A glutamate stood out on a helix otherwise rich in alanine and leucine, offering hydrogen bonds in the middle of a largely nonpolar site. It belonged to the target, a PhiE125 gp8 family phage protein from Burkholderiaceae.

Target sequence: MRIVIQPPAEEAISLATAKTHLRIEDGELDSGGEALLLAAIEAVRQMAEHELIRPLLPQTCMVRADSLTAQLRLWNDVTSVTKVEYRDGNGEEQQFPLDRCSIRDAGTLVLRGDLPKDATGVRVTFACGAWAEPAAVPRSVVQWMLLQLGTLSQVRQSVTYGQTFAVPGPFVGRLLDPFRLVEI

The starting design was a minibinder of 66 residues: SDRDIVYIHYLDRGLLILFPDNTLIMSFYESGEIMEFQLSDSTARRLRDYFRNSDDPNIVPIRIRR

The predicted pose of the binder on its target:
């Protein structure tokens, strides 16, 4: 299981952009409304990351393994490995030397040299991100997230406003297709 | 402490559940869809502060057992 250690420092959708998209005017939201909108912005990023099977923006993740192997699948869009930790045969914490680590295909850790055969509790910490900053995230991905943000914002709407319009599902899904990866 | 409190926020078309570990569940009444997200510490703190200080009867704190 992959764990996010440090989430992205910035979101692809700013609070200002979200307010403009949702037609929310200055002063219309109280502090609770802004907190909910911030939560929704984080939610739609995670929805996009789930759909694309990729980290959108720079973040730090960790994966666990039962043993040290010559190759270990991490995820996608991996930019560097920052730590490889394990317990040795005496149960003591050790680090595998980073100068013997490399990344293949932006997602697979390759370990060189002799591997400790009795290593357990392996933990690999790595940096990843498909795009270096919010401005680099493709416009179609941002548009997809904005459409989802609109859908999430409906949780506050009266039932009397429901179903006043629809966006065709196949069109919305196509916004992500060029950037989608395959889970292995 | 707040580490024992789950907040449920009932809304017109669904509900939100905020757990002490910053897990946010969003559920829509009509579709029955349930989504789970992990909030950053800063956003979860802002949301939890709002829930704690609100007089809204649709925001319900629930103490959980460890």
């Amino acid at each position: 299981m992959r764990i996010v250690i440090q989430p992205p420092a910035e979101e692809a959708i700013s609070l200002a952009t979200a307010k403009t998209h949702l037609r929310i005017e200055d002063g219309e939201l109280d502090s609770g409304g802004e907190a909910l909108l911030l939560a929704a912005i984080e939610a739609v990023r995670q929805m996009a990351e789930h759909e694309l099977i990729r980290p959108l923006l720079p973040q730090t993740c960790m994966v666990r393994a039962d043993s040290l192997t010559a190759q270990l699948r991490l995820w996608n869009d991996v930019t560097s490995v920052t730590k490889v930790e394990y317990r040795d045969g005496n149960g003591e914490e050790q680090q595998f030397p980073l100068d013997r680590c490399s990344i293949r295909d932006a997602g697979t850790l390759v370990l060189r040299g002799d591997l400790p055969k009795d290593a357990t509790g392996v933990r690999v910490t790595f940096a990843c991100g498909a795009w270096a900053e919010p401005a680099a995230v493709p416009r179609s991905v941002v548009q997809w997230m904005l459409l989802q943000l609109g859908t999430l914002s409906q949780v506050r709407q009266s039932v009397t406003y429901g179903q006043t319009f629809a966006v065709p599902g196949p069109f919305v899904g196509r916004l992500l297709d060029p950037f989608r990866l395959v889970e292995i | 402490s707040d580490r024992d409190i789950v907040y449920i926020h009932y809304l017109d078309r669904g509900l939100l559940i905020l757990f002490p570990d910053n897990t946010l569940i969003m559920s829509f009444y009509e579709s029955g869809e349930i989504m789970e997200f992990q909030l950053s510490d800063s956003t979860a703190r802002r949301l939890r502060d709002y829930f704690r200080n609100s007089d809204d009867p649709n925001i319900v704190p629930i103490r959980i057992r460890r």

Every structure and binding outcome described here was predicted by computation, and none was measured.

The glutamate was target E42, and it formed hydrogen bonds with binder S40 and T43. The binder's helix laid T43, R46, L47 and Y50 along the target's helix from G32 to E42, while binder F37, on strand 4, covered target A43, Q46 and M47. At a second patch, binder M26, F28 and M35 met target L152, and binder L11, D12 and R13 lay against the target's stretch from Q154 to Q157. Each variant carried one or more swaps in the template, meaning the best binder up to that point.

The first variant combined L15P in strand 2 with F37M in strand 4, and predicted affinity decreased sharply. Binder L15 had only grazed target V155, whereas F37 had rested on target A43, Q46 and M47. The variant could not be placed reliably on the target. Proline lacks the backbone NH used in strand pairing, and methionine lacks the broad face of a ring, so damage to either the fold or the interface was plausible.

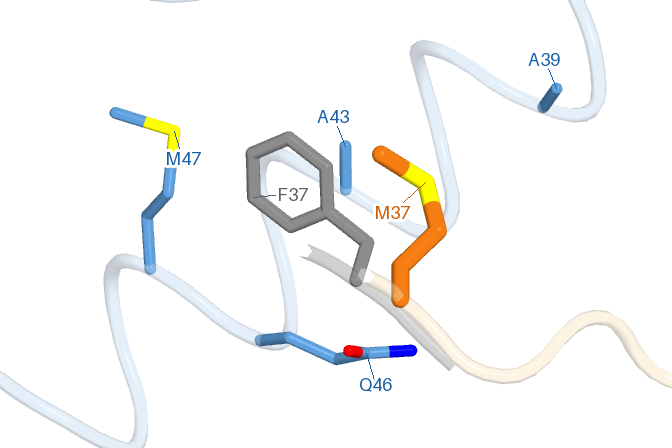
The F37M swap near target A39, A43, Q46 and M47, with the old side chain in gray, the new one in orange and target residues in blue. In every panel, a dashed line is a polar contact in that particular model; the text follows the consensus of the predictions, so the two can differ.

With M26I alone, in strand 3, the modelled interaction got weaker. Both side chains contacted target L152, so the difference was probably one of fit. A flexible, unbranched methionine may have settled against that leucine more easily than isoleucine, which branches next to the backbone.

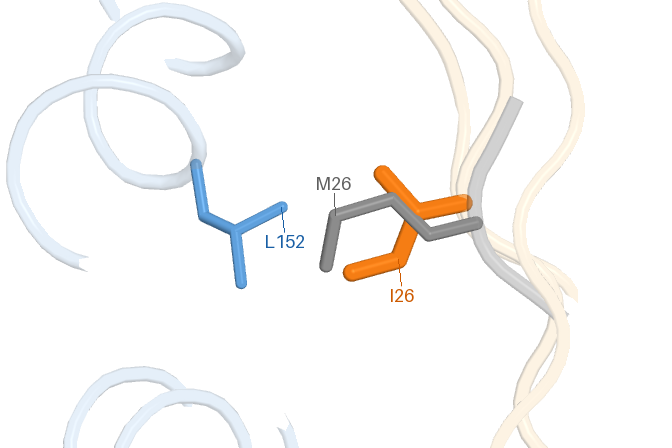
The M26I swap beside target L152.

The set of H9L in strand 1 with R46E and L47S in the helix was computed to be strongly unfavorable. In the template, H9 had brushed target L36, R46 had leaned on target L38, and L47 had covered target A35 and L36. No dependable model of the new complex emerged. Serine may have left a nonpolar surface uncovered, though the charge reversal or the strand swap could also have contributed.

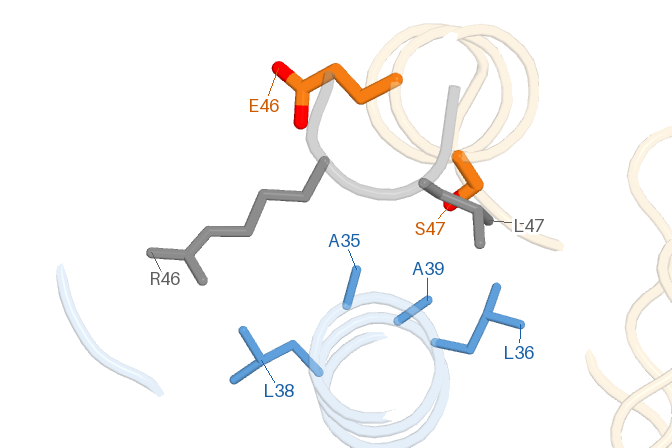
L47S and R46E, shown with target A35, L36, L38 and A39.

Pairing M26I with the helix swap T43M made predicted affinity much lower. Binder T43 had nestled among target L38, A39 and E42 and hydrogen-bonded to the glutamate, and the variant had no convincing bound position. Since M26I alone had cost less, T43M probably added to the loss: methionine is longer than threonine and has no hydroxyl to offer a carboxylate.

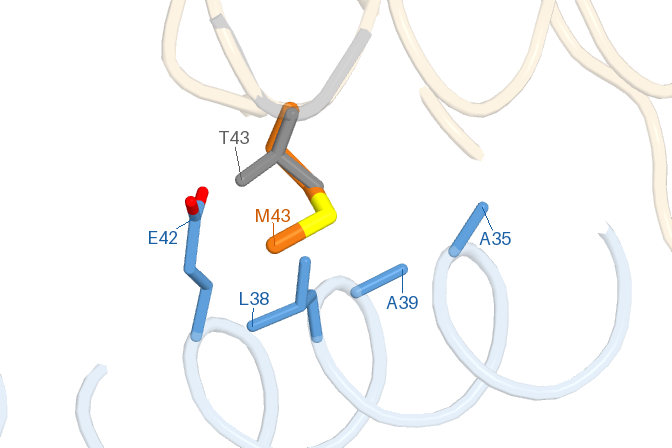
T43M among target A35, L38, A39 and E42, with the variant laid onto the earlier design's pose.

After the loop swaps R13L and N58F, predicted affinity decreased. Binder L13 still touched target Q154 and V155, but lacked the arginine's contact with target Q157 and its backbone hydrogen bond to V155. Binder position 58 had no lasting contact in either form, and a salt bridge appeared between binder R46 and target E34. Nonpolar side chains may have suited these loops poorly, but the swaps could not be judged separately.

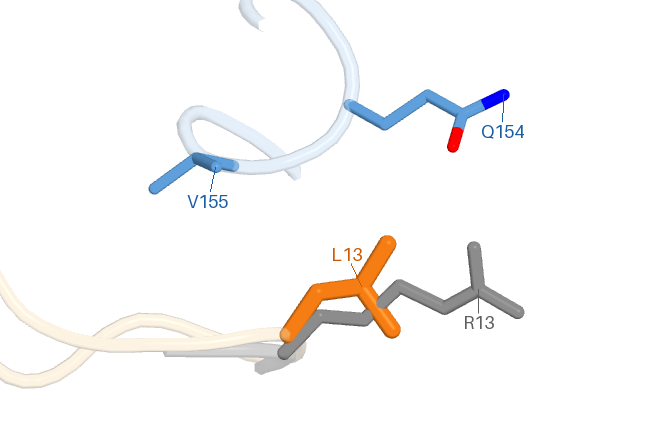
R13L beside target Q154 and V155, with the old binder laid onto the new pose.

A variant carrying D12G in a loop and M26F in strand 3 gave a weaker modelled interaction. Binder D12 had rested on target Q157, whereas glycine only skimmed target residues V155 through V159. Binder F26 reached target V155 as well as L152. Elsewhere, binder R13 gained a backbone hydrogen bond to target Q157, and binder L39 and R46 picked up target E42 and A35, respectively. A looser loop or an awkwardly fitting ring may have outweighed these additions.

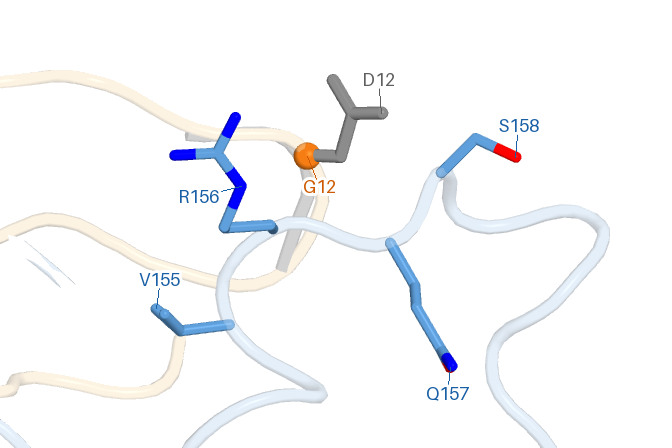
D12G alongside target V155, R156, Q157 and S158.

When R13S in the loop was combined with R46E and Y50H in the helix, predicted affinity was lower. Binder R13 had lain along target Q154, V155 and Q157, R46 on target L38, and Y50 over target G32. The variant's placement was too uncertain to show which contacts survived. Glutamate at binder position 46 may have been a poor neighbor for target E34 and E42, although it was never tested alone.

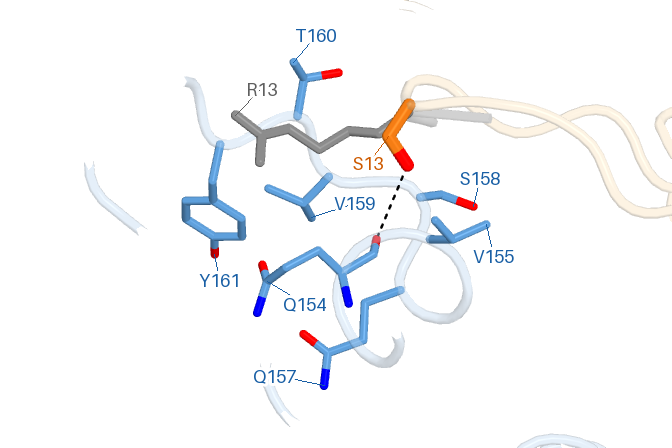
R13S with target Q154, V155 and the stretch from Q157 to Y161.

For R13G in the loop together with F28E in strand 3, predicted affinity was higher. Neither new residue kept a steady hold on the target. The arginine's contacts disappeared, as did those of binder F28 with target L152 and V155, and binder L11 left V155. These losses did not explain the gain, but the binder also shifted and may have found a better overall seat. This variant became the template.

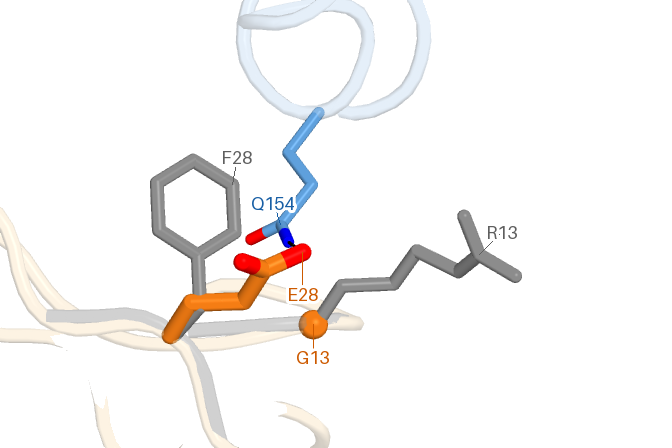
R13G and F28E with target Q154, the old binder being laid onto the new pose.

R65D, a charge reversal near the binder's C terminus, was computed to be unfavorable. Neither residue contacted the target consistently, although the binder moved and its E28 came against target V155. The contacts offered no clear reason for the loss, and R65 stayed.

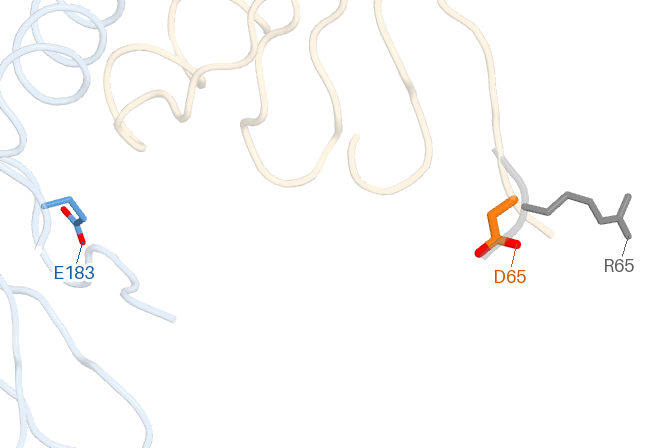
The R65D swap, shown with target E183.

Combining H9M in strand 1 with M26I in strand 3 left predicted affinity about the same. Binder M9 settled on target L36, which histidine had only brushed, while I26 stayed on target L152. The binder shifted, bringing its E28 to target V155. Given the earlier cost of M26I, a gain and a loss may have cancelled. The template was unchanged.

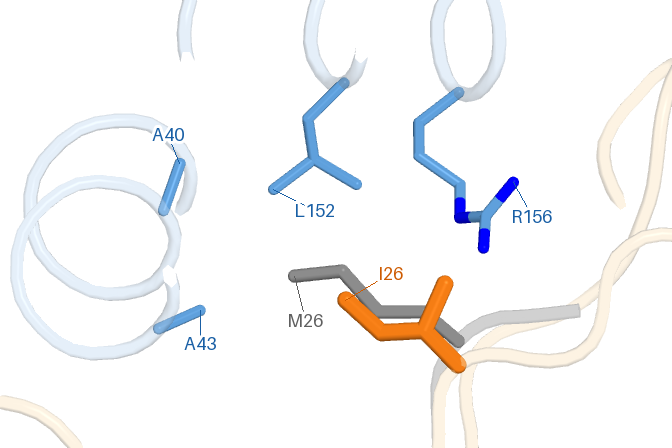
M26I amid target A40, A43, L152 and R156.

With E28H in strand 3, Y50T in the helix and R66S at the C terminus, the modelled interaction got far weaker. Of the replaced residues, only Y50 had steadily contacted the target, at G32, and the variant yielded no trustworthy bound arrangement. Glycine leaves a shallow spot on a helix that a ring can cover, so the shorter threonine was a plausible, though unproven, cause.

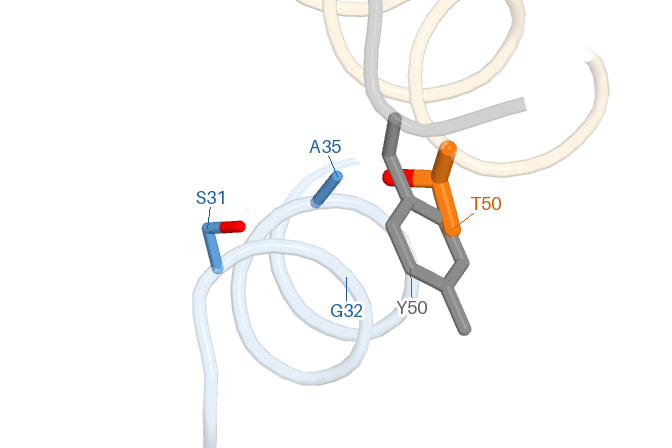
Y50T near target S31, G32 and A35.

Another variant brought together R3E near the N terminus, L15R in strand 2 and M35Q in strand 4, and predicted affinity increased. Binder positions 3 and 15 had no persistent target contact before or after. Binder M35 had by then only grazed target L152, and Q35 lightly touched target M47 instead as the binder shifted again. Such faint contacts did not account for the improvement or single out a swap. All three were carried into the new template.

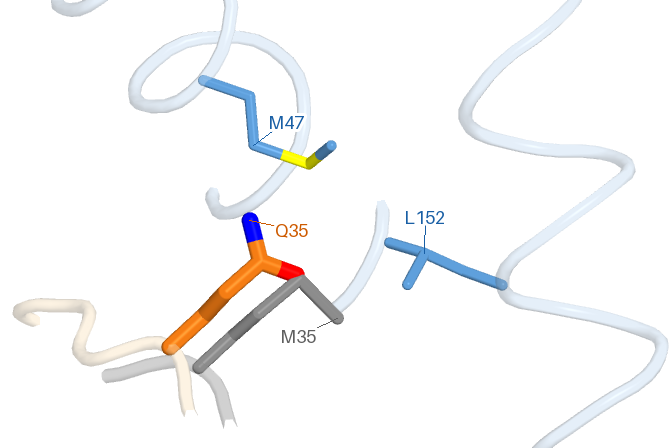
M35Q beside target M47 and L152.

On this template, H9M by itself was computed to be favorable. Histidine had scarcely reached target L36, whereas methionine sat against it, presumably because a flexible nonpolar chain matched leucine better than a polar ring did. The result also supported the idea that M26I had masked this benefit earlier. M9 joined the template.

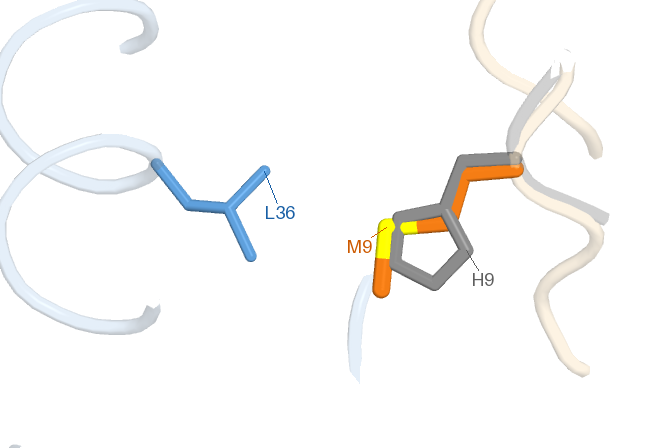
The H9M swap beside target L36.

The helix swap D49E made no appreciable difference to predicted affinity. It preserved the charge at a position with no regular target contact. A salt bridge formed between binder R46 and target E34 without evident benefit, perhaps because water competes well for exposed charges. The template kept D49.

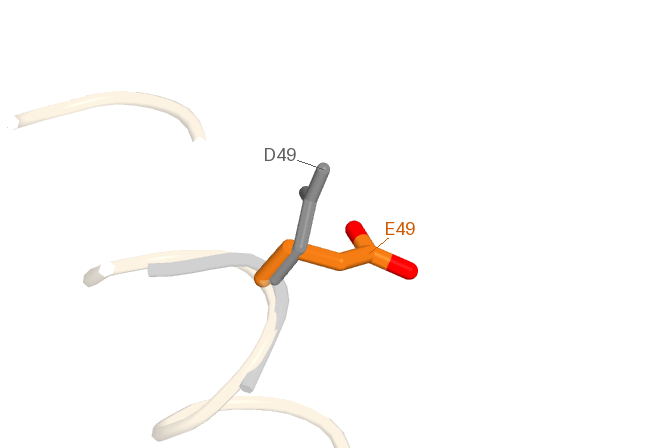
The D49E swap, with no target residue near enough to be drawn.

Under L11P in strand 1, F37A in strand 4 and Y50F in the helix, predicted affinity decreased steeply. Binder L11, back on target V155 in this template, gave way to a proline touching target Q154 and Q157. Binder A37 retained target A43 but lost Q46 and M47, and binder F50 retained target G32 but lost L36. New contacts from binder D12, Q35 and L39, to target Q157, M47 and E42 respectively, did not compensate. Reduced nonpolar coverage and a proline within a strand were both likely costs.

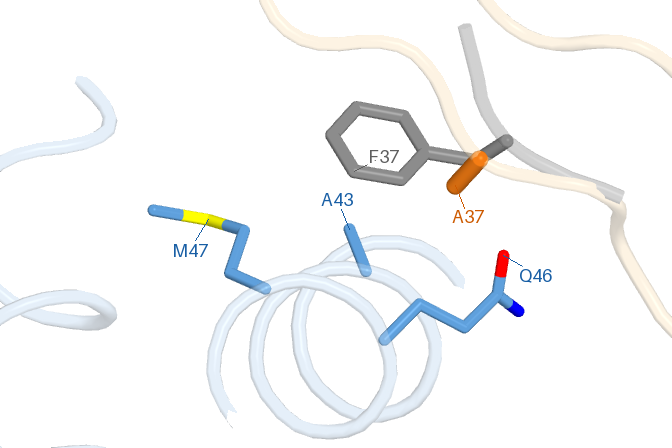
F37A facing target A43, Q46 and M47.

The loop swaps G13M and L39F, made with Q38H in strand 4, left the modelled interaction much weaker. Binder M13 just reached target V155, and H38 preserved the backbone hydrogen bond to target Q46. Binder F39 spread from target A39 onto E42 and A43, while binder L47 also met A39. The larger ring may have crowded the area around the glutamate, but the contacts alone did not establish the cause.

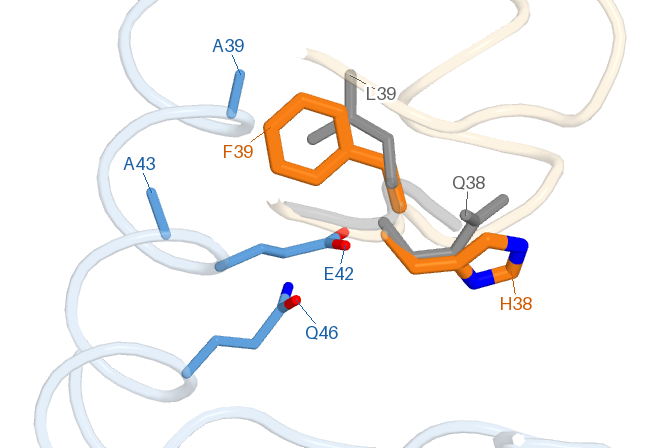
L39F and Q38H with target A39, E42, A43 and Q46.

The best design overall was the template carrying R3E, H9M, R13G, L15R, F28E and M35Q. Its predicted affinity was far higher than that of the starting design, and its interface was modelled with confidence.

Final sequence: SDEDIVYIMYLDGGRLILFPDNTLIMSEYESGEIQEFQLSDSTARRLRDYFRNSDDPNIVPIRIRR

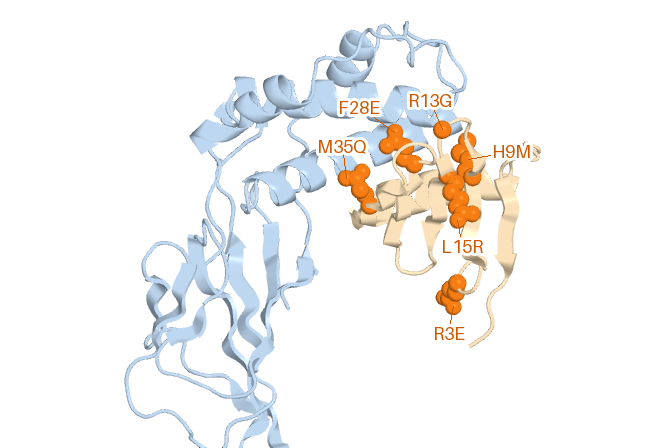
The whole final complex, with the target in pale blue, the binder in pale orange and the side chains that differ from the start as orange spheres.

The predictions favored close nonpolar coverage of the target helix around a small polar center. At that center, the hydroxyl-bearing binder residues S40 and T43 hydrogen-bonded to target E42, and the backbone of binder Q38 bonded to target Q46. On one side, the aromatic binder F37 covered target A43, Q46 and M47, with binder L39 on target A39. On the other, binder R46 lay on target L38, binder L47 on A35 and L36, and the ring of binder Y50 on G32 and L36. Support for these residues came from their contacts or from combined swaps. Single swaps gave firmer evidence for methionine at binder position 9, against target L36, and at position 26, against target L152. Binder L11 and D12 completed the edge at target V155 and S158, while the original contacts of binder R13 and F28 were dispensable.

The predictions disfavored isoleucine at binder position 26 and aspartate at 65. With less certainty, since the swaps came in groups, they also argued against proline in the strands, smaller side chains at 37, 47 and 50, bulkier ones at 39 and 43, and a negative charge at 46.